The nanobody covers a surface of a Burkholderiales transcriptional regulator built around one face of a helix, with a strand and loops on one side and the N-terminal segment on the other. Charged side chains and exposed hydrophobic ones lie close together here.

Target sequence: MKVGIATVEKYKARTMAIARGEYVPSADEPKAWFRSLETLAQVLSAKNRALLALIAETNPASLNELVEKAGRAKSNLSRTLRTMESYGLVHFEEGHRREIAPRVTYSGVELEMTFQ

Starting nanobody: QVQLVESGGGLVQAGGSLRLSCAASGFTVSDNNMWWYRQAPGKEREWVAAIIAAFGSTWYADSVKGRFTISRDNAKNTVYLQMNSLKPEDTAVYYCNVKIYYDDGDIESYWGQGTQVTVSA

The predicted pose of the binder on its target:
């Protein structure tokens, strides 16, 4: 997944320009945008990358199965999953009786940044 | 009580346009990520588009990118899917979805009843 850095104001301006037909984004543009490198580092911390790897390796059948495998409090894990979903790192598949199973959407993350 | 009601589906010729609506109640659209999915006969449900609460970011499946636009109207608590340049492959029941994250850590997925979109050749 390609990611980028932009302020909220610049991202909103870009989104408005796209909606008005004033700007056409290329196919190579980032899929997710972070406010800063510091935010990117927080979302993709070593702990969070270990969680993503655990999800990718085990394909848990439910949230509760992931809670058991991760050995973390359910509320803390759920909060992390919400953040990951908001950045497109995690999605959910549904099974019987509305059970949801977390899945890793991408095998990795690519940051393209220029100094120009 | 969380409810999602889709509308705006119908029959349209290839190359045509439709706008789907998802009226939400029991939660605030702007506080939650909102999703469109579709399911064609005999196929698994597939993700189509998303609008993210925190940043208003929009995401699209590759098959619809450049043709579909997701948006929201917070005053009406409603999410839209504008579908342009429709193809027969877009024929499906379209569903609006929200995932509600509860304080105890439970995550519940809610779906509307769906709205049928049929694109004739």
């Amino acid at each position: 997944m390609k990611v980028g850095i932009a302020t909220v104001e610049k991202y909103k301006a870009r989104t408005m320009a796209i909606a008005r037909g004033e700007y056409v984004p290329s196919a190579d543009e980032p899929k997710a945008w972070f406010r800063s490198l510091e935010t990117l580092a927080q979302v993709l911390s070593a702990k969070n990358r270990a969680l993503l790897a655990l999800i990718a390796e085990t394909n848990p059948a439910s949230l509760n199965e992931l809670v058991e495998k991760a050995g973390r409090a359910k509320s803390n894990l759920s909060r992390t999953l919400r953040t990951m979903e908001s950045y497109g790192l995690v999605h959910f598949e549904e099974g019987h009786r509305r059970e949801i199973a977390p899945r890793v959407t991408y095998s990795g993350v690519e940051l393209e940044m220029t100094f120009q | 009580q969380v409810q999602l009601v889709e509308s705006g589906g119908g029959l349209v010729q290839a190359g045509g346009s439709l706008r789907l609506s998802c009226a939400a109640s029991g939660f605030t659209v702007s506080d939650n990520n909102m999703w469109w999915y579709r399911q064609a006969p005999g196929k698994e449900r597939e993700w189509v588009a998303a609008i993210i609460a925190a940043f208003g970011s929009t995401w699209y499946a590759d098959s619809v990118k450049g043709r579909f636009t997701i948006s929201r109207d917070n005053a009406k608590n409603t999410v839209y899917l504008q579908m342009n340049s429709l193809k027969p492959e877009d024929t499906a029941v379209y569903y609006c979805n929200v995932k509600i994250y509860y304080d105890d850590g439970d995550i519940e997925s809610y779906w509307g009843q769906g709205t049928q979109v049929t694109v004739s050749a």

All structures and effects on binding below come from computation, and none is measured. Numbering is sequential along each chain, with no antibody scheme. Mutated residues are always the nanobody's, and the partners they touch are the target's.

The first mutant combines Phe55 to Tyr in CDR2 with Lys99 to Val and Ser109 to Asn in CDR3. Phe55 packs on Val8 and Arg35, Lys99 lies against Phe92 and forms a salt bridge with Glu85, and Ser109 hydrogen bonds to Glu94. The mutant is a better predicted binder and becomes the parent. Tyr55 keeps the same partners, Val99 rests on Glu85 and Phe92, and Asn109 makes only glancing contact. The nanobody's Trp35 gains a hydrogen bond to Glu85, which may help offset the lost salt bridge.

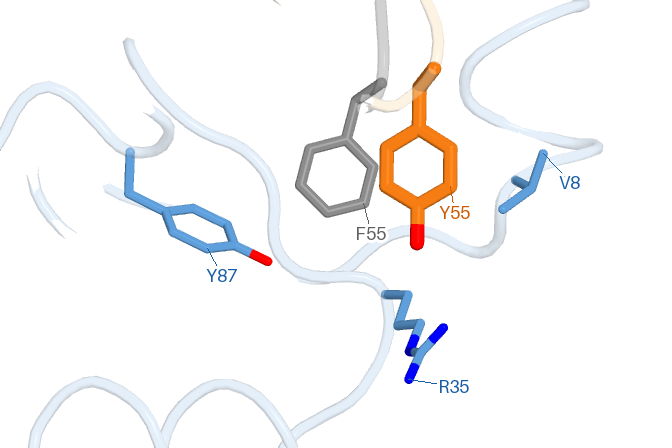
Phe55 to Tyr near Val8, Arg35 and Tyr87, with the old side chain gray, the new one orange and target residues blue. Here and below, any dashes link polar atoms that lie close in one sampled model; the text follows the consensus of the predictions, so the two can differ.

Next come Ala53 to Val and Ser57 to Thr, both in CDR2. Ala53 has no steady partner, while Ser57 touches Tyr11. The pair is computed to be favorable and is carried forward. The pose shifts: Val53 packs on Ser86, Thr57 only grazes the target, and the backbone of the nanobody's Ala54 hydrogen bonds to that of Ser86. A closer fit of CDR2 against the helix end may explain the gain.

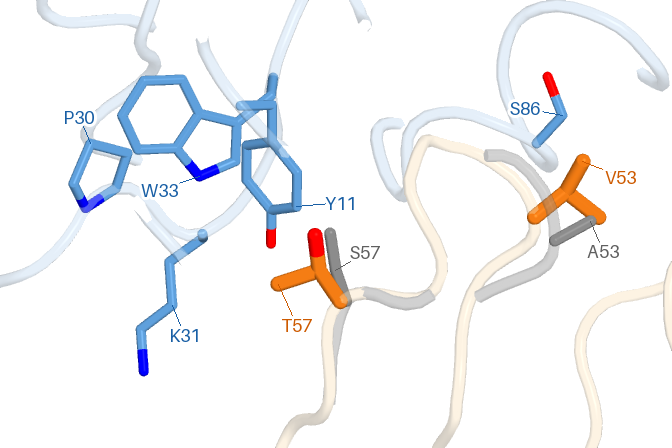
Ser57 to Thr and Ala53 to Val near Tyr11, Trp33 and Ser86, with the old binder laid onto the new pose.

In CDR3, Val99 to Pro is paired with Asp104 to Lys. Val99 packs on Phe92 and Ile100, and Asp104 brushes Lys74 and Ser75. This mutant scores far below the parent. Pro99 keeps only Phe92, and CDR2 loses its backbone bond to Ser86. Proline may distort the base of CDR3, and a lysine near the target's Lys74 may be repelled.

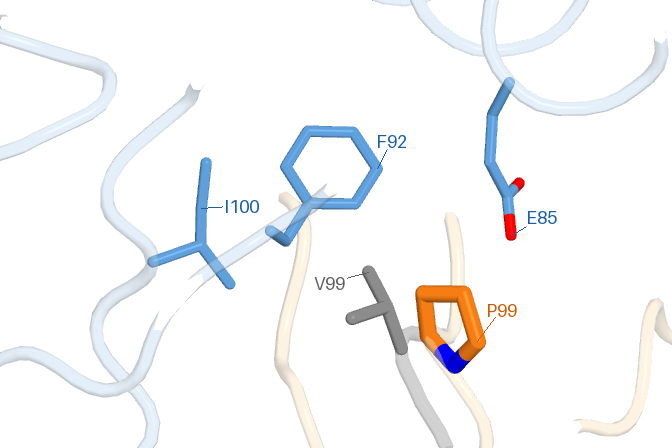
Val99 to Pro beside Glu85, Phe92 and Ile100.

Another mutant carries Tyr55 to Leu, Tyr101 to Trp and Ile107 to Met. Tyr55 now hydrogen bonds to the backbone of Ala6 and Val8 and packs among their neighbors. Tyr101 covers Leu81, Arg82 and Phe92 and bonds to Glu85, while Ile107 sits against Leu63, Ser78, Phe92 and Ile100. The mutant scores about level with the parent, which stays. In a shifted pose, Leu55 moves to Phe34 and Tyr87, Trp101 keeps the tyrosine's partners, and Met107 holds the hydrophobic ones. Both CDR3 replacements conserve the chemistry, which probably makes them tolerable.

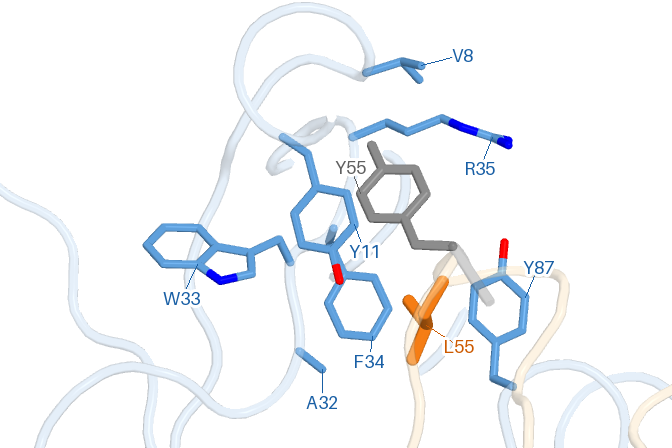
Tyr55 to Leu among Val8, Tyr11, Phe34 and Tyr87.

Tyr55 to Thr then comes with Asp106 to Gln and Ile107 to Thr. Tyr55 and Ile107 have the partners just described, and Asp106 forms a salt bridge with Lys74. The mutant is much less likely to bind, by the model, which finds no reliable placement for it. Shrinking large side chains and removing a charge probably weakens both ends of the interface.

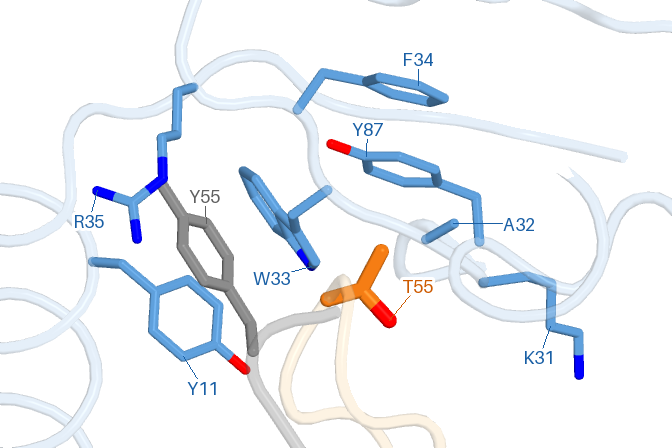
Tyr55 to Thr near Tyr11, Trp33 and Arg35, with the mutant laid onto the parent's pose.

Ala54 to Ile is tried with Asn109 to Tyr. Besides its backbone bond to Ser86, Ala54 touches Tyr87, whereas Asn109 hardly reaches Ile100. The result is a poorer predicted binder. Yet Ile54 keeps its bond and adds packing on Ser86, and Tyr109 lies along Phe92, Glu93 and Glu94, bonding to the Phe92 backbone. The contacts do not explain the drop.

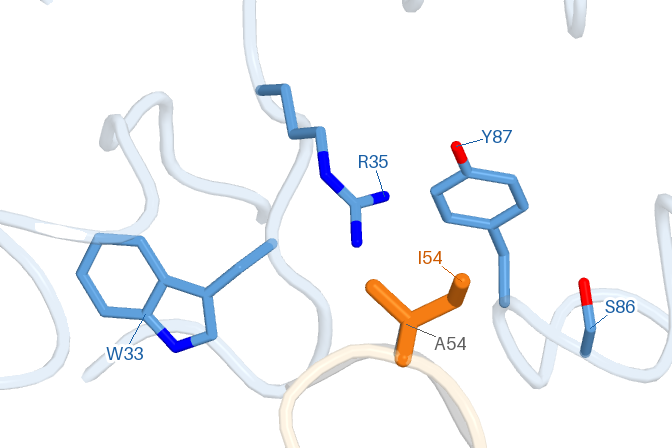
Ala54 to Ile beside Ser86 and Tyr87.

The next mutant has Asn32 to His in CDR1, with Ile52 to Leu and Ala54 to His in CDR2. Asn32 has no consistent contact, Ile52 packs on Tyr87, and Ala54 sits at Ser86 and Tyr87. It is expected to be a stronger binder and takes over as the parent. His54 hydrogen bonds to Ser86 and packs on both residues, while His32 and Leu52 only skim the target. The nanobody's Ile107 also reaches Leu81. A polar ring plausibly suits a serine beside a tyrosine, though His54 is not tested alone.

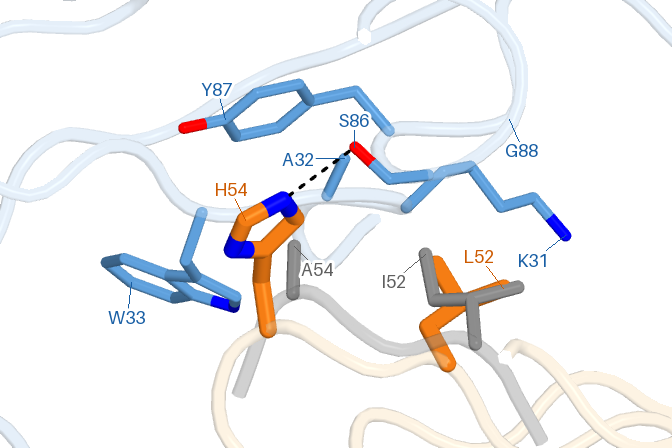
Ala54 to His and Ile52 to Leu near Lys31, Ser86 and Tyr87.

Asn33 to Ala, in CDR1, is combined with Tyr101 to Asn. Asn33 hydrogen bonds to both the side chain and backbone of Glu85, and Tyr101 bonds to the same glutamate while packing on Arg82 and Phe92. The combination is computed to be very unfavorable, and no convincing complex emerges. Alanine has no side-chain donor and asparagine is probably too short to replace tyrosine, so Glu85 may be left without partners.

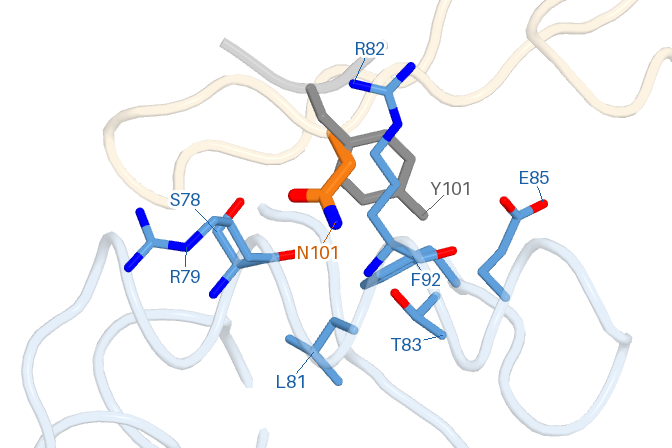
Tyr101 to Asn near Arg82, Glu85 and Phe92, with the mutant laid onto the parent's pose.

Leu52 to Gly, Asp106 to Thr and Ile107 to Asp follow. Leu52 lightly touches Lys31, Ser86 and Tyr87, Asp106 pairs with Lys74, and Ile107 fills the patch formed by Leu63, Leu81, Phe92 and Ile100. This is a far poorer predicted binder, with no trustworthy pose. A carboxylate on that greasy patch would be costly to desolvate, and threonine cannot replace the salt bridge.

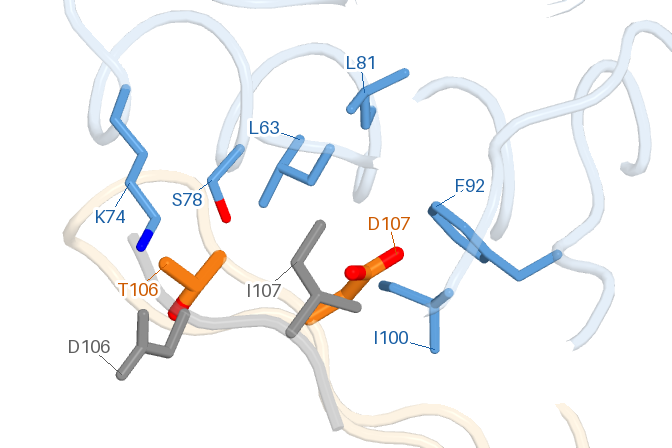
Ile107 to Asp and Asp106 to Thr near Leu63, Lys74 and Phe92, with the mutant laid onto the parent's pose.

Then come Tyr55 to Phe, Tyr101 to Gln and Ile107 to Leu, at residues that contact the Ala6 and Val8 backbone, the helix around Glu85, and the hydrophobic patch, respectively. The mutant scores well below the parent. Phe55 still packs but has no hydroxyl for the backbone bonds, Gln101 retains only Arg82, and Leu107 loses Ser78 and Leu81. Since an earlier mutant tolerates nonpolar replacements at 55 and 107, losing the ring at 101 is the likeliest cause.

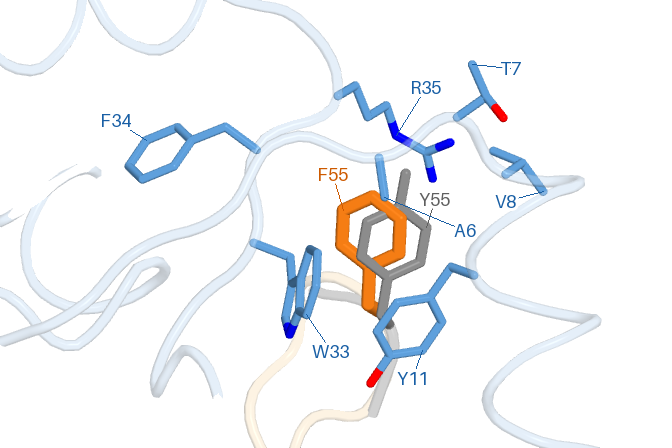
Tyr55 to Phe beside Ala6, Val8, Tyr11 and Trp33.

Tyr101 to Gln also appears with Asp104 to Tyr and Asp106 to Thr. Tyr101 spans Arg82, Glu85 and Phe92, Asp104 sits loosely near Lys74, and Asp106 pairs with that lysine. The mutant is expected to be a much weaker binder and cannot be placed with confidence. CDR3 gives up its ring on the helix and its acids near Lys74, either of which could matter.

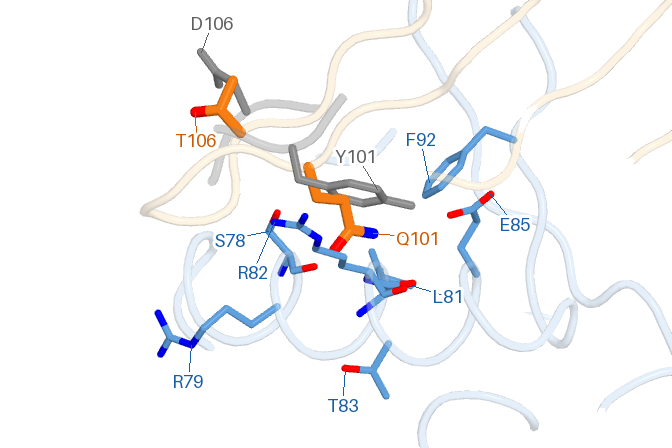
Tyr101 to Gln and Asp106 to Thr near Arg82, Glu85 and Phe92, with the mutant laid onto the parent's pose.

Asp31 to Thr in CDR1 accompanies Gly105 to Glu in CDR3. Asp31 just grazes Arg82, and the Gly105 backbone hydrogen bonds to Ser78. By the model, this mutant is far less likely to bind. Thr31 has no steady contact, and Glu105 lies against Lys74 without the Ser78 bond. The nanobody's Asp106 also loses its salt bridge, suggesting that the turn depends on glycine's small size or flexibility.

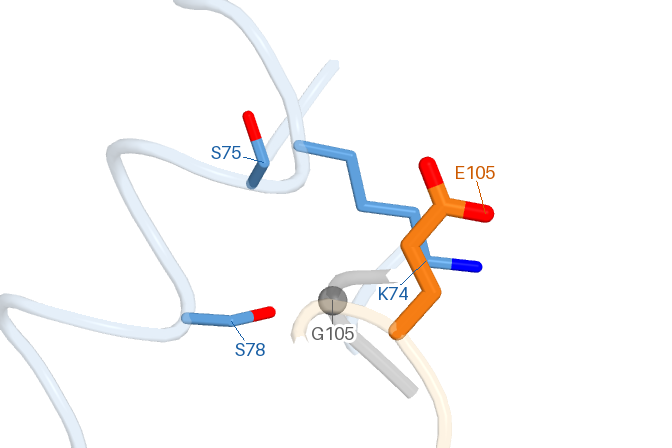
Gly105 to Glu beside Lys74, Ser75 and Ser78.

Another combination is Asn33 to Lys, Leu52 to Phe and Asp106 to Asn. Asn33 fits against Glu85 and Ser86, Leu52 sits loosely nearby, and Asp106 holds Lys74. It is computed to be strongly unfavorable, with no dependable pose. Although lysine complements glutamate in charge, it may be too long for this spot, and Asn106 gives up the charge that attracts Lys74.

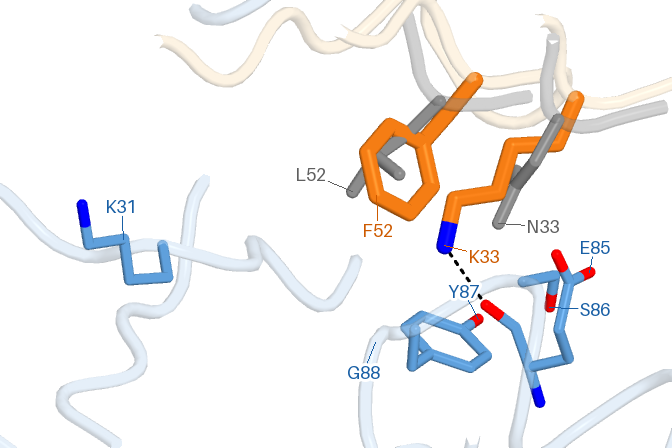
Asn33 to Lys and Leu52 to Phe near Lys31, Glu85 and Ser86.

His32 to Leu is paired with Tyr55 to Met. His32 makes faint contact with Arg82, while Tyr55 packs on Val8, Tyr11 and Trp33 and bonds to the target's backbone. The mutant scores below the parent. Leu32 is just as peripheral, and Met55 packs on Val8, Tyr11 and Arg35 without hydrogen bonds. Those bonds probably help in this pose, although Leu55 manages without them in a shifted one.

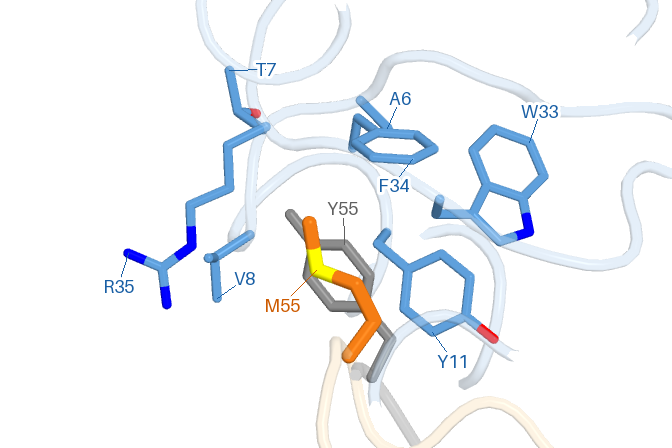
Tyr55 to Met beside Ala6, Val8, Tyr11 and Arg35.

Val53 to Tyr, His54 to Asn and Gly105 to Pro come together. Val53 now only brushes Ser86, His54 bonds to it, and Gly105 bonds to Ser78. The mutant is a much poorer predicted binder, and its placement is uncertain. Proline restricts the backbone and lacks an amide hydrogen, so it may disrupt the CDR3 turn, but the CDR2 mutations could also be responsible.

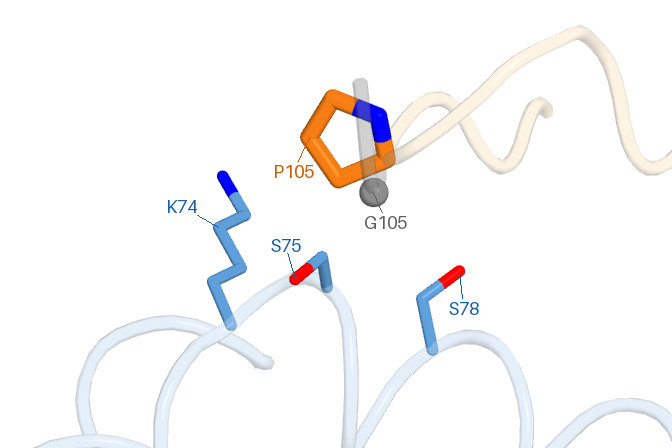
Gly105 to Pro near Lys74, Ser75 and Ser78, with the mutant laid onto the parent's pose.

Leu52 to Pro and Thr57 to Val are joined by Tyr101 to Ile. Leu52 and Thr57 lightly touch the region around Lys31, whereas Tyr101 engages Arg82, Glu85 and Phe92. A far weaker binder is expected, and the model settles on no clear pose. Isoleucine offers neither a flat ring nor a donor for Glu85, and proline may deform CDR2.

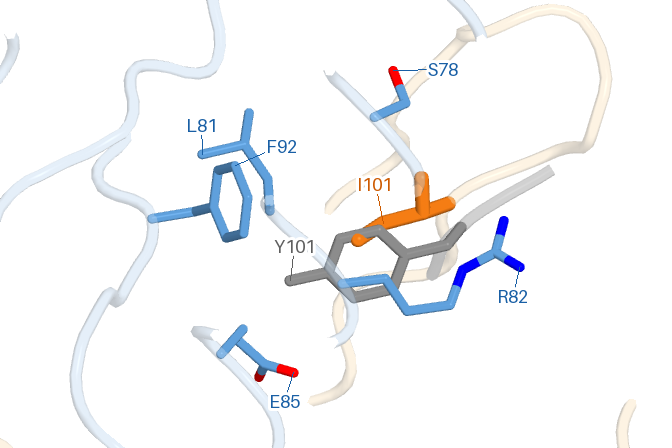
Tyr101 to Ile near Arg82, Glu85 and Phe92, with the mutant laid onto the parent's pose.

Leu52 to Val comes with Asp106 to Thr and Ile107 to Arg, replacing a light contact near Tyr87, the Lys74 salt bridge and the packing around Leu63. This scores far below the parent, without a credible complex. Like aspartate, arginine probably suits the hydrophobic patch badly, though both charges are tested alongside Thr106.

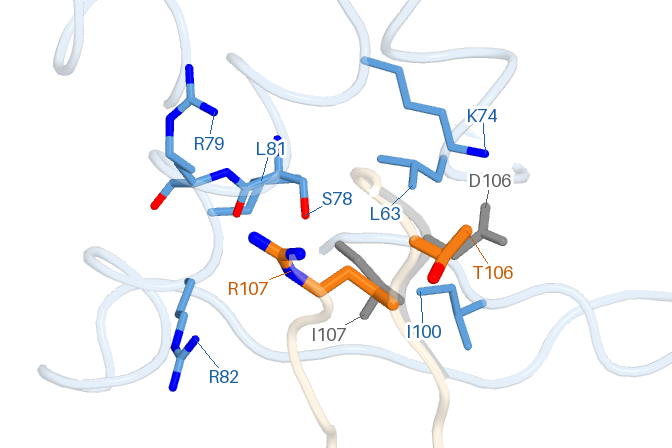
Ile107 to Arg and Asp106 to Thr near Leu63, Lys74 and Leu81, with the mutant laid onto the parent's pose.

Trp59 to Tyr in CDR2 is tried with Asn109 to Met. Trp59 hydrogen bonds to the Lys31 backbone and packs on Lys31, Gly88 and Tyr106, while Asn109 skims Glu94 and Ile100. The pair is computed to be highly unfavorable. Met109 gains packing on Phe92 and Glu94, but Tyr59 has no steady contact. The indole's breadth and NH donor seem hard to replace.

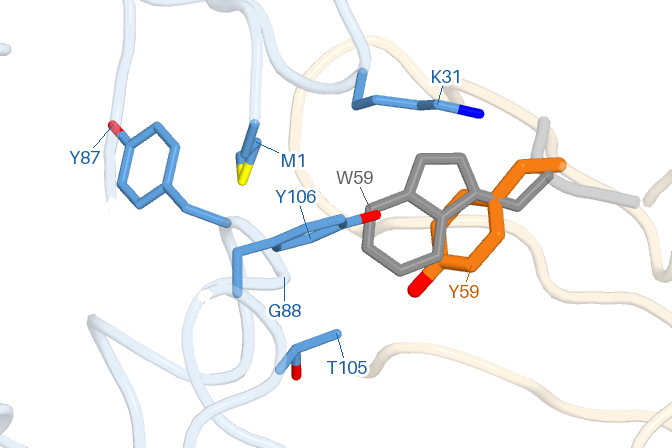
Trp59 to Tyr near Lys31, Gly88 and Tyr106.

The best design overall is the parent that gains His32, Leu52 and His54 on top of Val53, Tyr55, Thr57, Val99 and Asn109. It is a far better predicted binder than the start, with a confidently modelled interface.

Final nanobody: QVQLVESGGGLVQAGGSLRLSCAASGFTVSDHNMWWYRQAPGKEREWVAAILVHYGTTWYADSVKGRFTISRDNAKNTVYLQMNSLKPEDTAVYYCNVVIYYDDGDIENYWGQGTQVTVSA

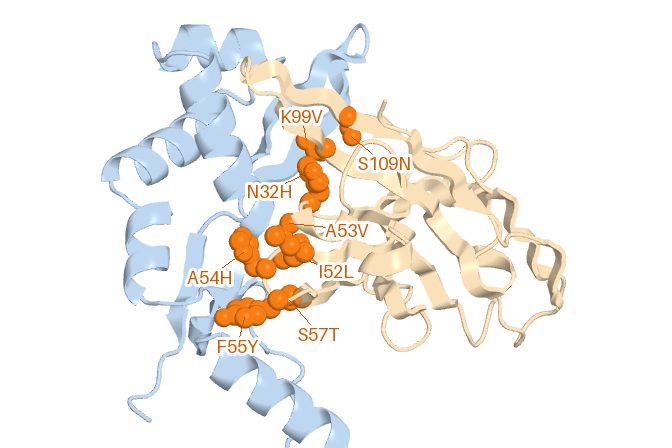
The final complex, with the target pale blue, the nanobody pale orange and side chains that differ from the start as orange spheres.

At the center of this target, the predictions favor hydrogen bond donors for Glu85: the nanobody's compact Asn33 and an aromatic donor at 101, tyrosine or possibly tryptophan, that also covers Arg82 and Phe92. In CDR3 they favor valine at 99, glycine at 105, aspartate at 106 for Lys74, and isoleucine or perhaps methionine at 107 for the patch around Leu63 and Ile100. In CDR2 they favor His54 against Ser86 and Tyr87, Tyr55 reaching the N-terminal backbone, and Trp59 at Lys31. At the edge, the framework's Arg45 and Trp111 engage Glu94.

They disfavor polar or charged residues at 107, nonaromatic ones at 101, loss of the acid at 106, and prolines at the loop positions tried. Larger side chains at 109 add contact without improving either mutant that carries one. Because every mutant changes several residues, these preferences are inferences from combinations.